Editing a nanobody against a Microbacteriaceae DNA polymerase

The target was a DNA polymerase from Microbacteriaceae, possibly a single domain of it.

Target sequence: MSDEAKSMNESSQELEHRIYAVLGREVKLSSPRSVAEALVDQAGLPLTVRGKRGYRVDSATLEQLQAEHPHEVLDLVLRWRKAKNAERRHSAAPARTVLREAIDYEEIAEIMGVKAQTVRVYAVRDPDFPPVTAMVGRTPLRSRRAVERYLKLREARQGSSGGRPPRPVNAD

Starting nanobody, numbered sequentially rather than by an antibody scheme: QVQLQESGGGLVQAGGSLRLSCAASGNIFSIGAMGWYRQAPGKEREFVAGIFKPYTAYADSVKGRFTISRDNAKNTVYLQMNSLKPEDTAVYYCAARLRGGIWMYWGQGTQVTVSS

Backbone model:
């Protein structure tokens, strides 16, 4: 009970903060590309398995890597994924049925073709930005249909803009 | 080029406390995280604590007993070690990791010995 309950009670937010402290920067943990870059660049881990969009960082790959190259950040990322999954499973069953319609900042960012940080700015600064319709834990969710309408409205207001900066410069 | 200088190690009885310090000098703007690792004889070096303000991390074995903090003005990181146990006996190494690279800098290490 105590060991298993202790493991199940870790919040994903606490684990994120620990990961940032170990790596020395914030990392978008929901992005496989961002995780892969951080594991190579900050942790020096030898990623070798490639998928369609770069190195694979699925849990099975990270478990194999942890067995061969133990690193505190691999343990933390795997525990973060476990905590995220547990947090999703504790959502009400009606929330699961609505999930394709209720979306978070990352999904909104994908729909709009921008970074999640840009979405957060729109959520604060644009009065036409769709309202929050649900909360799962501390995560605000909005209607997919409302976001799609907003995107059309924004395109009509502005044409098409919002290009994003290129990759960071690395001296090596 | 980052240089790390540790201090504060020593001998202490179980249940006691020590405070380690690590001063960073050189190209300090490039430092992302600072932290502490430890290595007992015959064992691998293991993570103890890290700080990337405002974020902190601790090994599970020291959580609740050790506290990491950083003085921004002095670019110095501290490890307050309370409720020390014999299994905390090790050489403690300060470490600094660069923001944009895989580089990690190490201090020379300071011995901490906890007697029962």

All structures and effects described here were predicted by computation, not measured.

Design 1. When G32Q and Y55F were put into the binder, predicted affinity fell sharply, and the starting sequence remained the working design. No reliable binding mode emerged. In CDR2, Tyr55 had rested against target His17, Tyr20, Ala21 and Glu26 and hydrogen-bonded to Glu26. Phenylalanine lacks the hydroxyl for such a bond, a plausible cause, although replacing the non-contacting Gly32 in CDR1 may also have mattered.

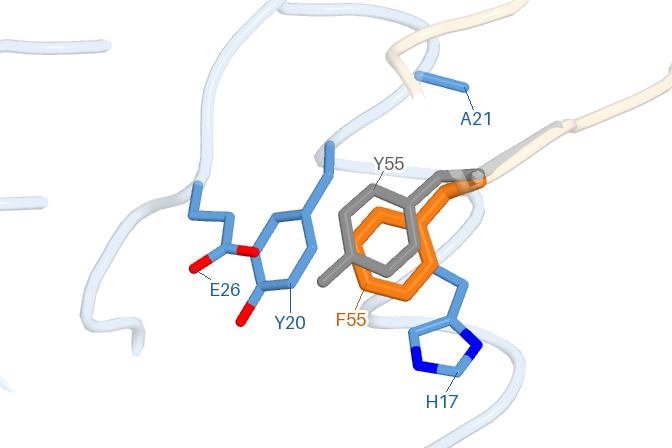
Y55F on the earlier pose near target His17, Tyr20, Ala21 and Glu26, with the old side chain gray, the new one orange and target residues blue. Only one of the repeated predictions is pictured each time, with dashes for its possible hydrogen bonds; the description keeps to bonds found in a majority of the models.

Design 2. With G50P, Y55F, G101R and I102H, predicted affinity was severely compromised, and none was kept. The binder could not be placed with confidence. Besides removing the Tyr55 hydroxyl, these edits put a rigid proline into CDR2 beside target Ala21 and altered CDR3 where it met target Asp41 and Gln42. Their effects could not be separated.

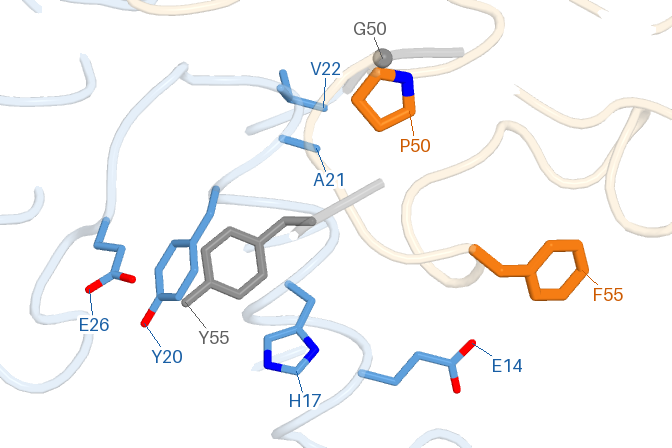
Y55F and G50P on the earlier pose, near target His17, Tyr20, Ala21, Val22 and Glu26.

Design 3. Under G50T, predicted affinity went up, giving a new working design. Gly50 had only grazed target Ala21, whereas threonine hydrogen-bonded to its backbone. A short hydroxyl-bearing side chain apparently suited this close approach to the target helix. Elsewhere, binder Gly100 gained a backbone hydrogen bond to target Gln42, while binder Lys63 lost its salt bridge to target Glu14.

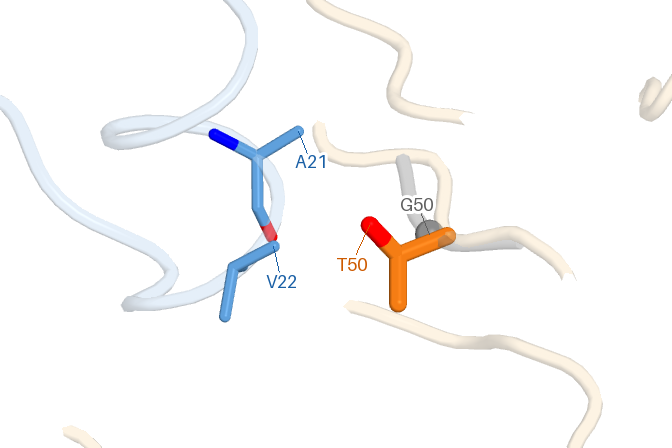
G50T beside target Ala21 and Val22.

Design 4. Due to A33N, the modelled interaction was undermined, and the edit was dropped. In CDR1, Ala33 had lightly touched target Ala21 and Gly24. Asparagine hydrogen-bonded to the Ala21 backbone and pressed against Gly24, but the binder adopted a different pose. Accommodating the larger side chain may have cost more than the new bond returned.

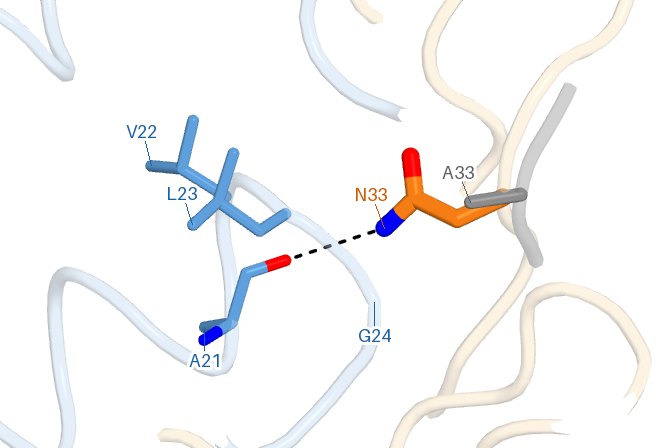
A33N near target Ala21, Val22, Leu23 and Gly24, with the old binder laid onto the new pose.

Design 5. Introducing A57S and R99S raised predicted affinity, and both entered the working design. In CDR2, Ser57 preserved alanine's contact with target Arg18 and added a hydrogen bond to it, for little extra bulk. Position 99 in CDR3 had no lasting contact before or after. The new bond was a possible explanation, but neither edit was tested alone.

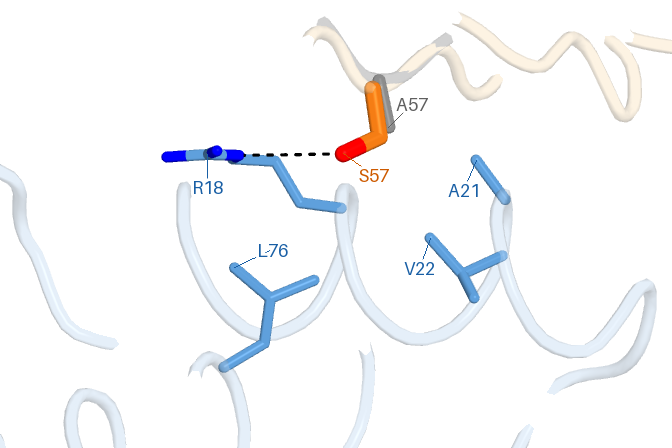
A57S among target Arg18, Ala21, Val22 and Leu76.

Design 6. For F52M with Y55N, predicted affinity was badly compromised, and both were discarded. No dependable pose was found. Binder Phe52 had lain against target Ala21, Gly24 and Arg25, next to the patch covered by binder Tyr55. Flexible methionine and short asparagine probably could not replace the broad surfaces of these CDR2 rings.

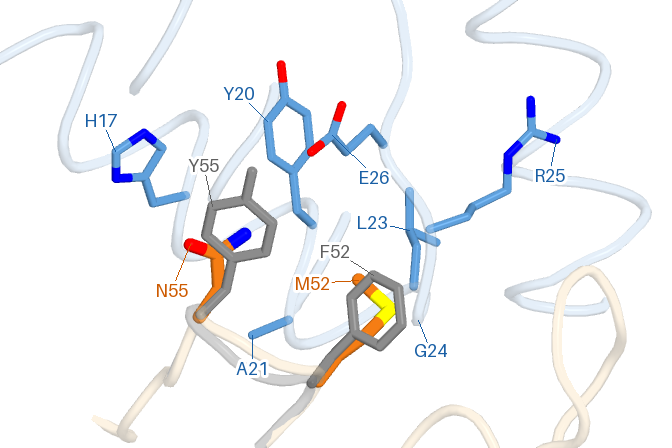
F52M and Y55N on the earlier pose, near target His17, Tyr20, Ala21, Gly24, Arg25 and Glu26.

Design 7. Under I28T and Y58I, predicted affinity rose, and both were carried forward. Position 28 in CDR1 stayed out of regular contact. Position 58 in CDR2 bonded to target Arg18 through its backbone, which isoleucine did as tyrosine had. Binder Ile102 lost its backbone hydrogen bond with target Asp41, so the contacts did not explain the gain.

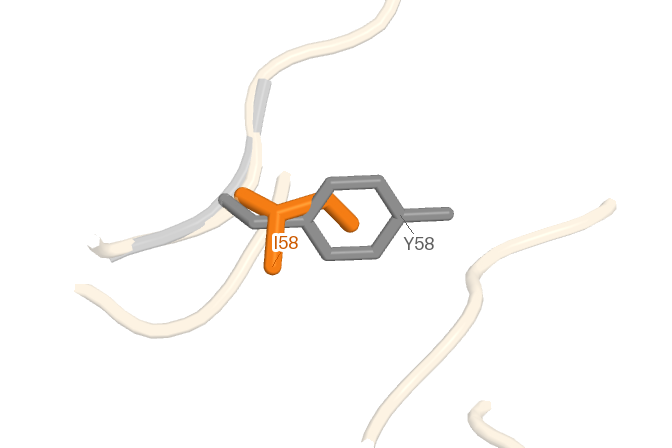
Y58I, with the old binder laid onto the new pose and no target residue near enough to draw.

Design 8. Due to Y55H and L98N, the modelled interaction was greatly weakened, and the working design stood. Again there was no trustworthy pose. Leu98 in CDR3 had made no persistent contact, so suspicion fell on position 55, where the shorter histidine might neither cover the target helix nor reach Glu26. An indirect effect of L98N remained possible.

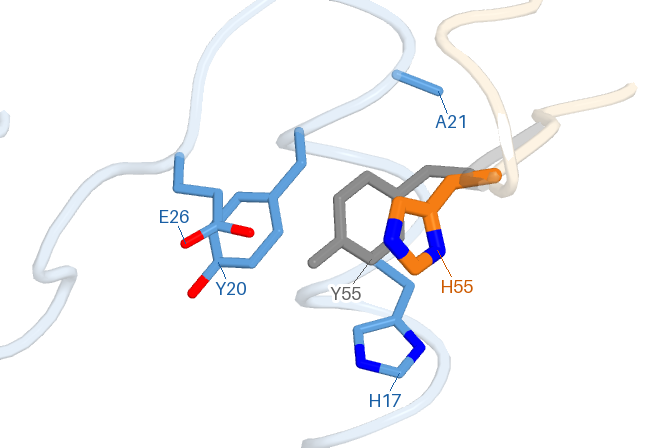
Y55H on the earlier pose, near target His17, Tyr20, Ala21 and Glu26.

Design 9. When S57T and G101A were introduced, predicted affinity dropped steeply, and neither was retained. Thr57 kept the hydrogen bond and packing with target Arg18, and also met target Ala21 and Val22. These extra contacts may have reflected crowding by its methyl group. In CDR3, Gly101 had made a backbone hydrogen bond to target Gln42, whereas alanine only brushed Asp41 and Gln42. Either change could have been responsible.

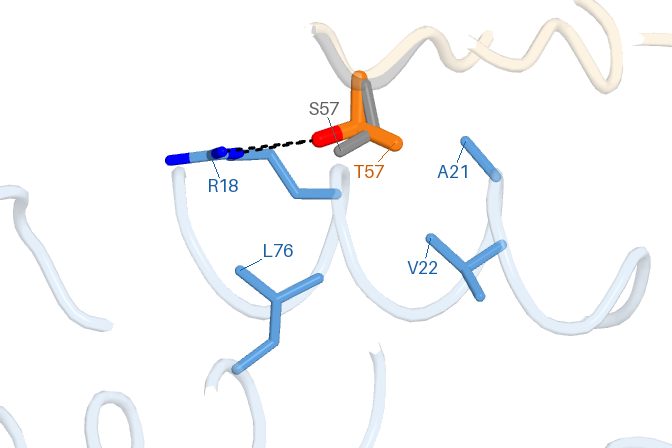
S57T among target Arg18, Ala21, Val22 and Leu76.

Design 10. With L98F and G100S, predicted affinity was essentially unaltered, and the working design stayed. Phe98, like leucine, found no stable contact. Ser100 lost glycine's backbone hydrogen bond to target Gln42, but binder Ile102 regained its backbone bond with target Asp41 and packed against Gln42. CDR3 seemed to have traded one grip for a comparable one.

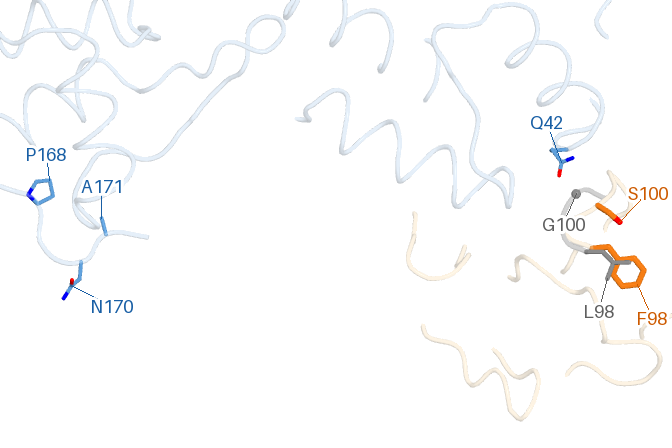
G100S and L98F, with target Gln42, Pro168, Asn170 and Ala171.

Design 11. Under F52L and I102V, predicted affinity went down, and both were rejected. Leu52 still touched target Gly24 and Arg25 but lost the contact that phenylalanine had made with Ala21. Val102 lay against target Asp41 as isoleucine had, making reduced coverage at position 52 the likelier cause.

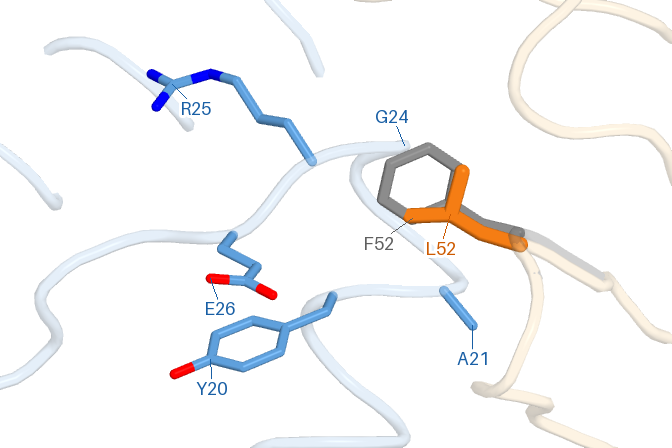
F52L near target Tyr20, Ala21, Gly24, Arg25 and Glu26.

Design 12. Due to F52L and G101L, the modelled interaction was undermined, and the pair was set aside. Leu52 again missed target Ala21, and Leu101 forfeited glycine's backbone bond to target Gln42. Binder Ile102 gained contact with Gln42, and binder Asp60 no longer sat near the like-charged target Glu10, but these changes evidently did not compensate.

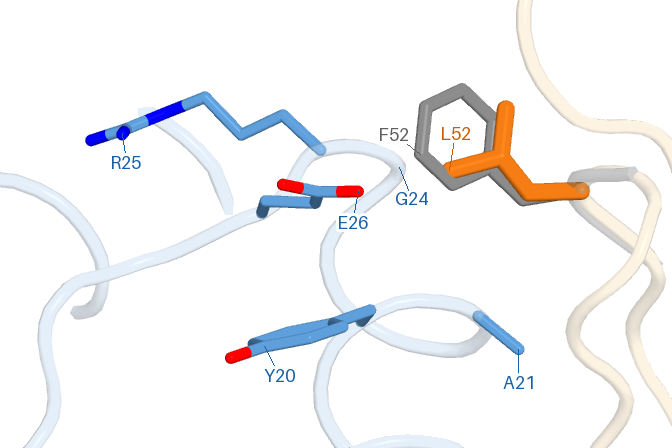
F52L alongside target Tyr20, Ala21, Gly24, Arg25 and Glu26.

Design 13. When K53R and S57A were put into the binder, predicted affinity held roughly level, and neither was adopted. Position 53 in CDR2 remained without a consistent contact. Ala57 still leaned on target Arg18 but could not hydrogen-bond to it, while binder Asp60 again lost its proximity to target Glu10. The serine bond therefore appeared dispensable here, unless the other changes masked its loss.

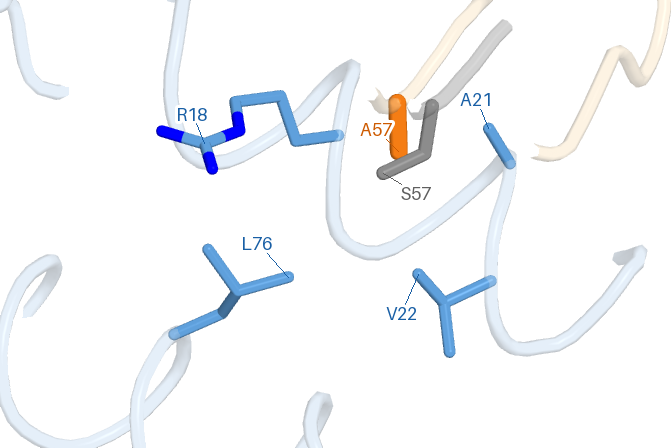
S57A among target Arg18, Ala21, Val22 and Leu76.

Design 14. For S57V, predicted affinity was severely compromised, and serine was retained. Where Ser57 had packed and bonded against target Arg18, valine yielded no credible complex. Since alanine had been tolerated, the missing hydroxyl was an unlikely explanation. Valine and threonine both branch at the beta carbon, suggesting that this site had little room for a branch.

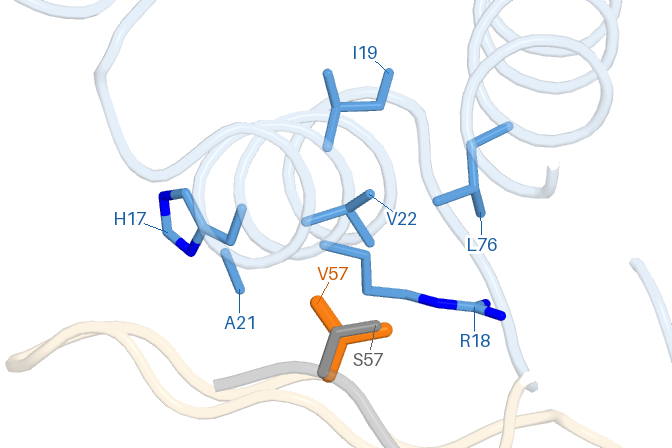
S57V on the earlier pose, near target His17, Arg18, Ala21, Val22 and Leu76.

Design 15. Under I58Y, A59R, I102R and W103K, predicted affinity went up, and all were accepted. The restored Tyr58 kept the backbone bond to target Arg18, and binder positions 59 and 103 had no regular contact before or after. Arg102 packed against target Asp41 as isoleucine had. Added positive charge might have suited that acidic residue, but no salt bridge to it appeared, and no single edit could be credited.

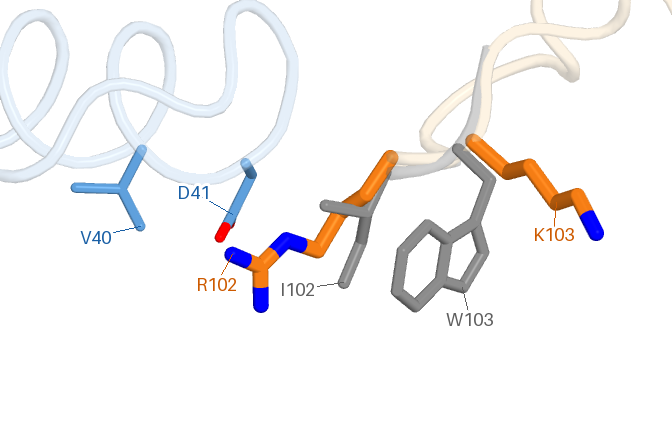
I102R and W103K near target Val40 and Asp41.

Design 15 was the best overall, with a confidently modelled interface and far better predicted binding than the start. It carried I28T, G50T, A57S, A59R, R99S, I102R and W103K.

Final sequence: QVQLQESGGGLVQAGGSLRLSCAASGNTFSIGAMGWYRQAPGKEREFVATIFKPYTSYRDSVKGRFTISRDNAKNTVYLQMNSLKPEDTAVYYCAARLSGGRKMYWGQGTQVTVSS

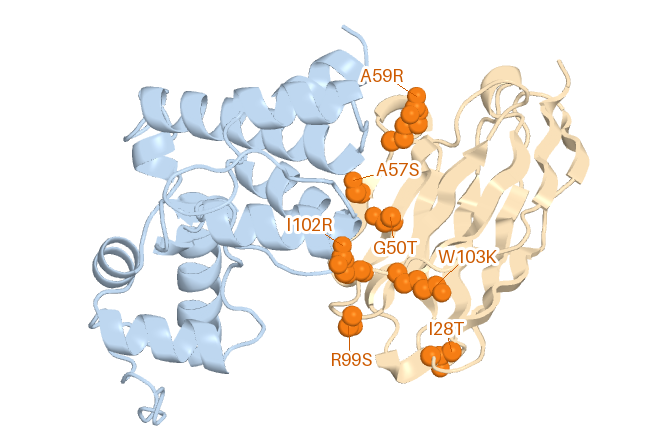
The final complex, with the target pale blue, the binder pale orange and side chains that differ from the start as orange spheres.

For this target, the predictions favored a CDR2 fitted closely to the stretch from His17 to Glu26. That meant aromatic rings at binder Phe52 and Tyr55, the latter bonding to target Glu26; threonine at 50, bonding to the target Ala21 backbone; and a small serine or alanine at 57, against target Arg18. Position 58 contributed through its backbone and accepted tyrosine or isoleucine.

The framework supplied contacts that were never edited: Phe47 against target Val22 and Glu72, and salt bridges from Asp60 to target Arg18 and Arg79 and from Lys63 to target Glu10. In CDR3, Arg97 bonded to the backbones of target Leu23 and Gln42, Gly100 and Gly101 bonded to Gln42, and Arg102 lay against target Asp41.

The predictions argued most directly against valine at binder position 57 and asparagine at 33. Threonine at 57 and replacements of Phe52, Tyr55 or Gly101 also looked best avoided, although these were only tested alongside other edits.